The target is the GmrSD restriction endonucleases N-terminal domain-containing protein from Ferrimonas marina.

Target sequence: MEYRLPQPIDAGKTHETSLQFLHENLINHLKQDGDKGRYDECPGKRYACGFPLPEFQRQAVWAPDQQQRFLHSVCVGIDIGTFNIHASEWDDNGPVRFSGWLIDGQQRLTGLEMFWTNQMPLHGLYWDDLNRTERHRFLRTKFAHRESALWDEGKIRELYNLLAFGGTPHQANERA

Starting minibinder: SSLSDLMSDKFEKAALKFASKHGTDEERDEVQRYIDEFKEEAASNSDSSQSRERLYFIKYNLHHLLKRILYRAQ

Every structure and effect described here comes from a computer prediction, not a measurement.

What does isoleucine in place of the binder's Leu70 do? This third-helix leucine rests against the target's Tyr39 and Trp90.

Result: The swap is predicted to boost binding greatly, and this design becomes the parent sequence for further swaps. Isoleucine keeps both contacts and reaches the target's Pro95, so its branching may fit this hydrophobic patch better.

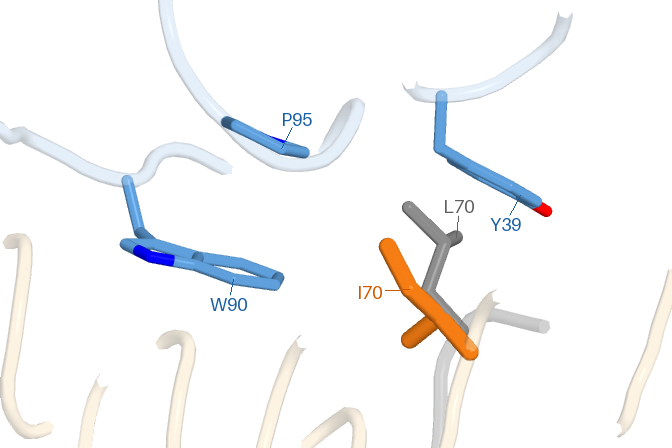
Isoleucine (orange) in place of Leu70 (gray), with the target's Tyr39, Trp90 and Pro95 in blue. Here and below, any dashes link polar atoms that lie close in one sampled model; the discussion ignores those that don't recur across predictions.

How about phenylalanine in place of Tyr60 and asparagine in place of Arg72, both in the third helix? Tyr60 touches the target's Phe21 and hydrogen-bonds to its Glu147; Arg72 has no lasting contact.

Result: By the model, binding is far less likely, so the parent stays. Phenylalanine keeps Phe21 but lacks the hydroxyl for Glu147. Losing a polar contact with nothing in return may hurt, though neither swap is isolated.

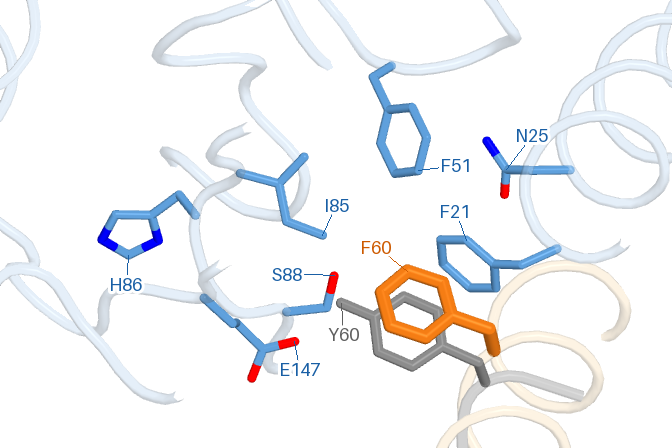
Phenylalanine in place of Tyr60, near the target's Phe21 and Glu147.

What follows from glutamate in place of Ser8 and lysine in place of Tyr71? Ser8, in a loop, hydrogen-bonds to the target's Glu89, while Tyr71, in the third helix, meets its Gln32, Lys36 and Tyr39.

Result: The pair is predicted to be strongly deleterious and is dropped. Glu8 puts like charge beside Glu89, and Lys71 only grazes the target. Repulsion and lost aromatic packing could both contribute.

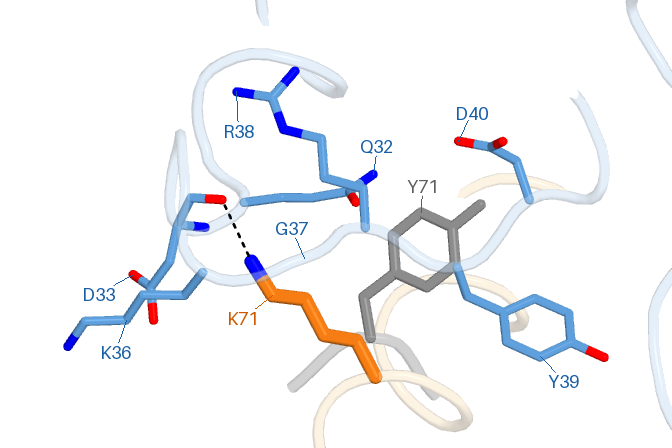
Lysine in place of Tyr71, near the target's Gln32, Lys36 and Tyr39.

Does anything change with alanine in place of Ser20 and threonine in place of Asn61? These residues, in the first and third helices, have no consistent target partner.

Result: The model finds this design more likely to bind, and both swaps carry forward. Thr61 brushes the target's Asn28, and the binder's Tyr60 and His63 gain contacts with the target's Ser88. The helix may settle better, but the cause is unclear.

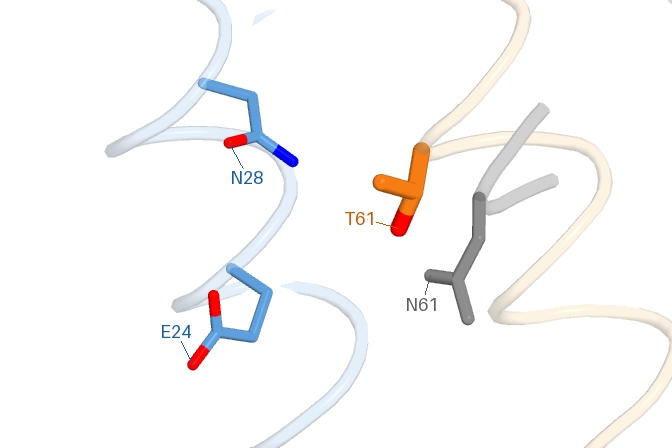
Threonine in place of Asn61, near the target's Glu24 and Asn28.

What about lysine in place of Ser8, methionine in place of Ala14, arginine in place of Tyr60 and tryptophan in place of Tyr71? On the target, Ser8 meets Glu89, first-helix Ala14 meets Trp90 and Asp91, Tyr60 meets Phe21, Phe51, Ile85, Ser88 and Glu147, and Tyr71 meets Lys36 and Tyr39.

Result: Predicted binding diminishes sharply, and the parent stands. Lys8 loses Glu89, Met14 loses Asp91, Arg60 retains only Phe21 and Ser88, and Trp71 shifts toward the target's Asp40 and Glu41. No single swap can be blamed.

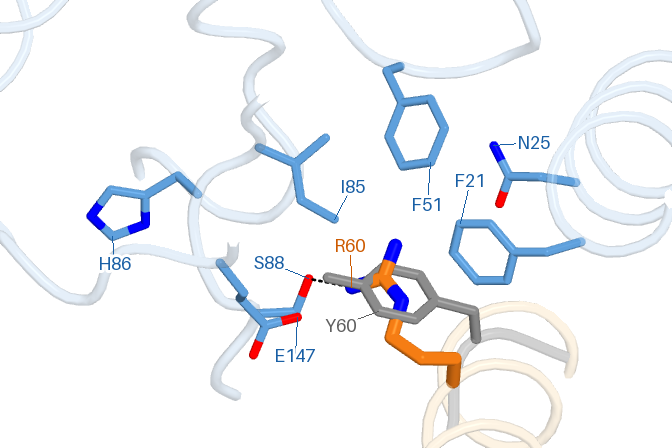
Arginine in place of Tyr60, near the target's Phe21, Phe51 and Ser88.

How does the binder fare with glutamate in place of Asp5, leucine in place of His63 and asparagine in place of His64? Loop residue Asp5 has no stable partner. In the third helix, His63 hydrogen-bonds to the target's Ser88 and Trp90, and His64 engages its Asn25, Asn28 and His29.

Result: The combination is predicted to be highly deleterious and is discarded. Glu5 gains a salt bridge to the target's Lys13, but Leu63 loses the hydrogen bonds and Asn64 loses His29. This surface may prefer histidine's mix of ring and polarity.

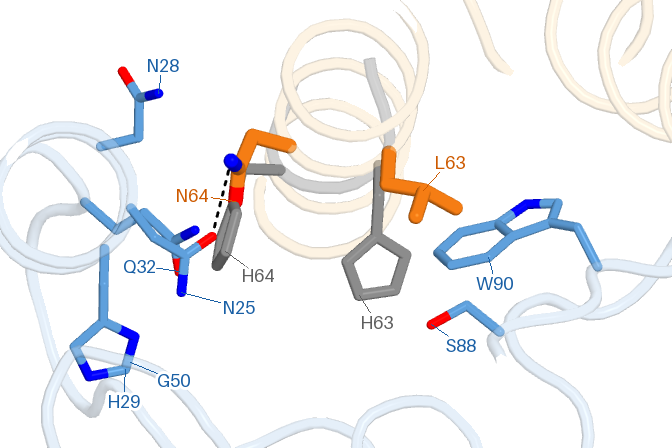
Leucine in place of His63 and asparagine in place of His64, near the target's Asn25, His29, Ser88 and Trp90.

What comes of proline in place of Ala14 and threonine in place of Glu53? Ala14 lies against the target's Trp90 and Asp91, and third-helix Glu53 against its Thr17.

Result: This design is much less likely to bind, by the model, and is set aside. Pro14 keeps alanine's partners, and Thr53 hydrogen-bonds to the target's Ser18. Proline's tendency to disrupt helices is a plausible but unisolated cause.

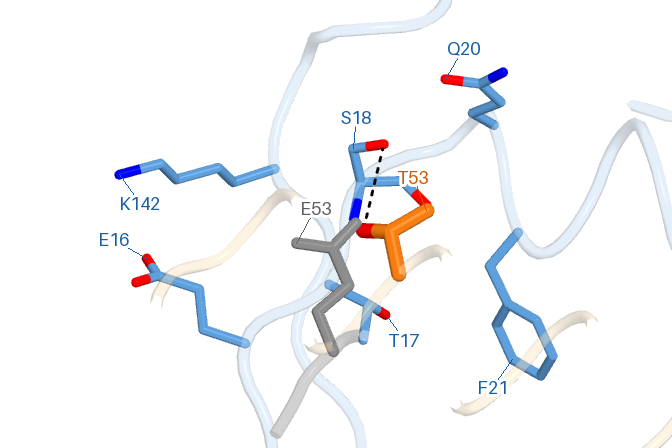
Threonine in place of Glu53, near the target's Thr17, Ser18 and Phe21.

And valine in place of Ala14 alone, against the target's Trp90 and Asp91?

Result: The swap is predicted to diminish binding, so alanine stays. Valine touches the same residues, but other contacts with the target's Ser88, Glu89 and Asp92 disappear. Its bulk may nudge this target loop away.

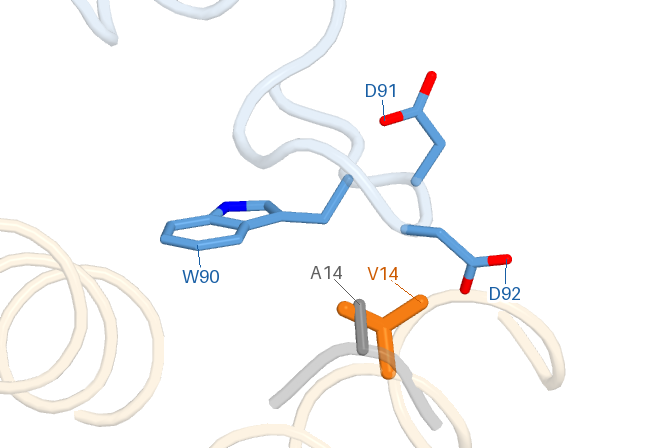
Valine in place of Ala14, near the target's Trp90, Asp91 and Asp92.

What does tyrosine in place of Ile70 do? Here the isoleucine contacts the target's Tyr39 and Trp90.

Result: Binding becomes far less likely in the model, and isoleucine remains. Tyrosine keeps Trp90 and reaches the target's Asn93, Gly94 and Pro95, but leaves Tyr39. The ring is probably too long to sit where isoleucine does.

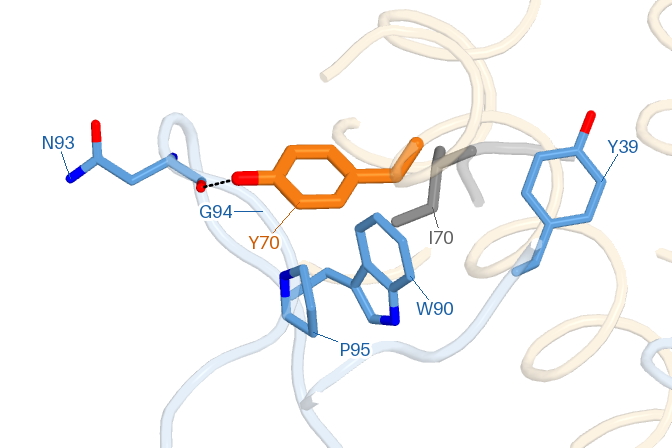
Tyrosine in place of Ile70, near the target's Tyr39, Trp90 and Pro95.

What happens with valine in place of Tyr56, methionine in place of Phe57, glutamine in place of Tyr60 and glutamate in place of Gln74? The three third-helix aromatics surround the target's Phe21, with both tyrosines hydrogen-bonding to its Glu147. Terminal Gln74 contacts the target's Asp35, Arg38 and Tyr39.

Result: Together they are predicted to be beneficial, and all enter the parent sequence. The three helix replacements still touch Phe21, Gln60 hydrogen-bonds to its backbone, and Glu74 forms a salt bridge with Arg38. These gains may offset the lost tyrosine bonds, which prove dispensable here.

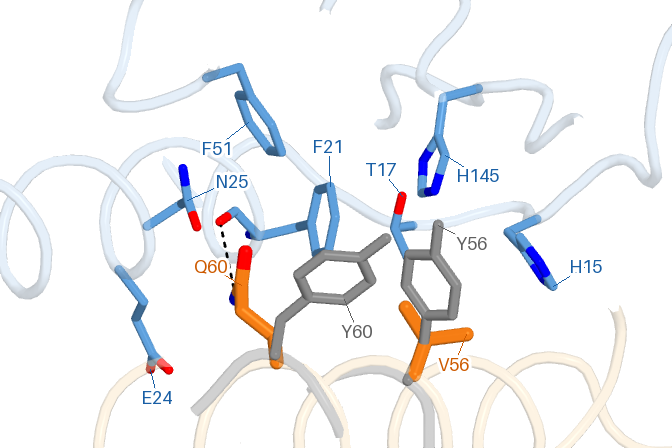
Glutamine in place of Tyr60 and valine in place of Tyr56, near the target's His15, Phe21 and Asn25.

How does this new parent respond to valine in place of Ala14, which still faces the target's Trp90 and Asp91?

Result: Again the swap is predicted to be deleterious and is not kept. Valine retains both neighbours, but the binder's Phe11 loses its hold on the target's Glu89, once more suggesting crowding.

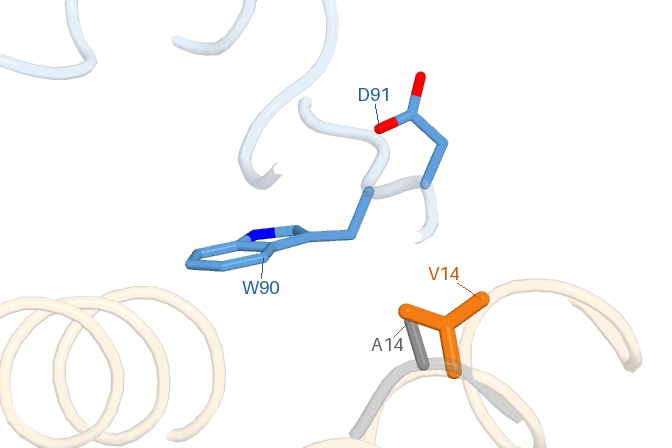
Valine in place of Ala14, beside the target's Trp90 and Asp91.

What of proline in place of Leu3, a loop residue with no regular target contact?

Result: The prediction is neutral, and the parent is retained. Proline makes no lasting contact either, and this loop probably tolerates its rigidity.

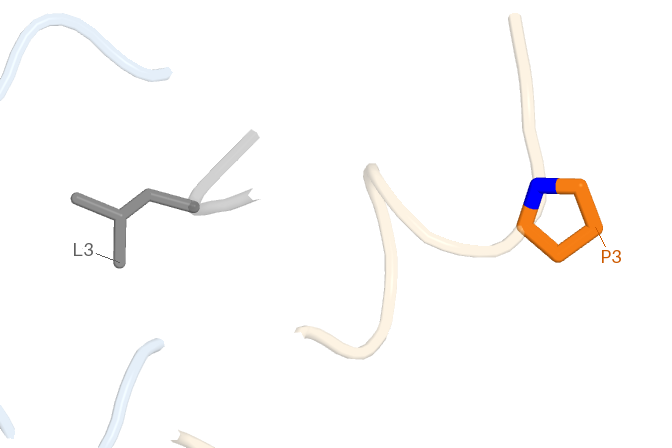
Proline in place of Leu3, with the old binder overlaid on the new pose and no target residue close enough to draw.

What is the effect of aspartate in place of Met57, which nestles against the target's Gln20, Phe21 and Glu24?

Result: The design is less likely to bind, by the model, so methionine stays. Aspartate only skims the target's Thr17 and Phe21. A short, charged side chain likely suits neither the aromatic ring nor acidic Glu24.

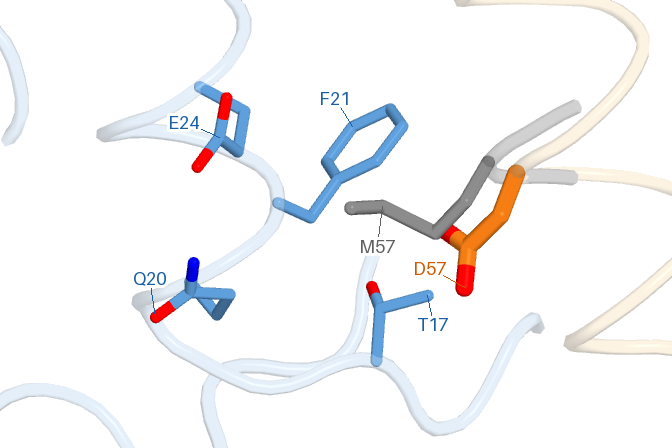
Aspartate in place of Met57, near the target's Gln20, Phe21 and Glu24.

How about tyrosine in place of Ile70, aspartate in place of Tyr71 and glutamine in place of Glu74? All three old residues touch the target's Tyr39, and Glu74 pairs with its Arg38.

Result: These swaps are predicted to diminish binding greatly and are dropped. None of the replacements holds Tyr39, and the salt bridge vanishes, suggesting that this end of the binder loses its anchor.

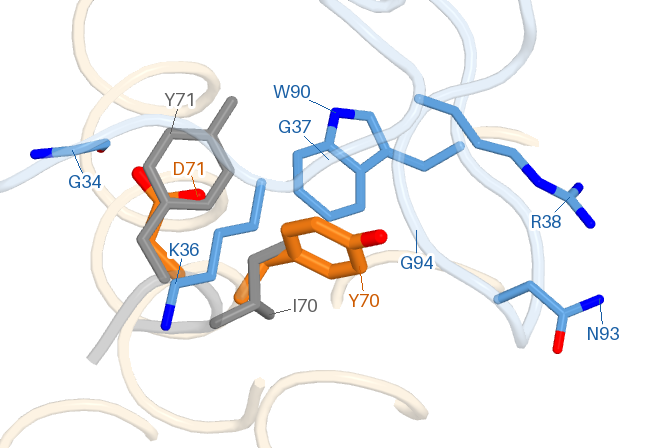
Tyrosine in place of Ile70 and aspartate in place of Tyr71, near the target's Lys36, Arg38 and Trp90.

Does tryptophan in place of Asp5 matter? In this parent, the aspartate forms a salt bridge with the target's Lys13.

Result: Predicted binding is about unchanged, and Asp5 stays. Tryptophan leans on the target's Lys13 and His15, perhaps trading a charge pair for packing of similar worth.

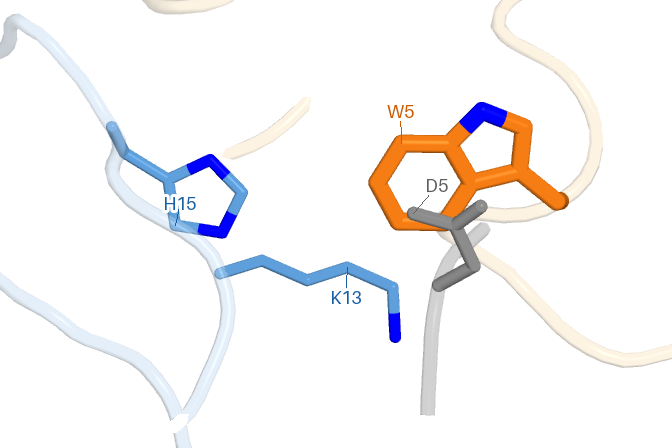
Tryptophan in place of Asp5, near the target's Lys13 and His15, with the old binder overlaid on the new pose.

What comes of tyrosine in place of Phe18, leucine in place of Val56 and isoleucine in place of Met57? First-helix Phe18 touches the target's Trp90, Asp92 and Gly94, Val56 its His15, Thr17 and Phe21, and Met57 its Gln20, Phe21 and Glu24.

Result: The trio is predicted to boost binding and is kept. Tyr18 hydrogen-bonds to the target's backbone at Asp91, Asp92 and Gly94, while Leu56 and Ile57 keep Phe21 covered. The added hydroxyl may secure the loop, though the credit cannot be separated.

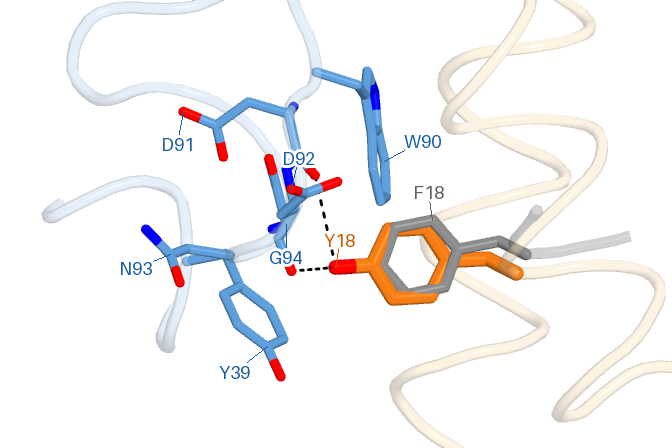
Tyrosine in place of Phe18, near the target's Trp90, Asp91, Asp92 and Gly94.

That step yields the best design overall, which the model finds far more likely to bind than the start.

Final sequence: SSLSDLMSDKFEKAALKYAAKHGTDEERDEVQRYIDEFKEEAASNSDSSQSRERLLIIKQTLHHLLKRIIYRAE

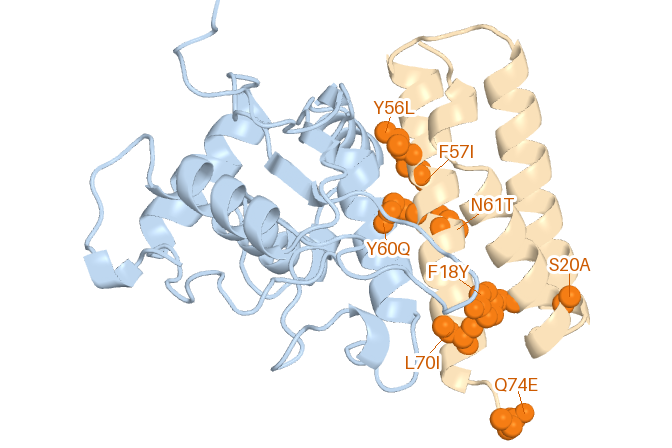
The final complex, with the target pale blue, the binder pale orange and side chains that differ from the start as orange spheres.

The predictions favor a binder that surrounds the target's Trp90 with hydrophobic side chains, here Phe11, Ala14, Tyr18, Leu66 and Ile70. Binder position 14 does best small, and 70 branched and aliphatic, reaching the target's Tyr39 alongside the binder's Tyr71. The favored design also hydrogen-bonds to the Trp90 loop through its own Ser8, Tyr18 and His63.

Around the target's Phe21, the predictions favor hydrophobic residues at binder positions 56 and 57, which need not be aromatic, with the binder's polar Gln60 and His64 reaching the target's Asn25. They disfavor extra bulk at 14, tyrosine at 70 and aspartate at 57. On the less direct evidence of combined swaps, they also argue against proline at 14, charges at 8 or 71, phenylalanine or arginine at 60, and replacing the histidines at 63 and 64.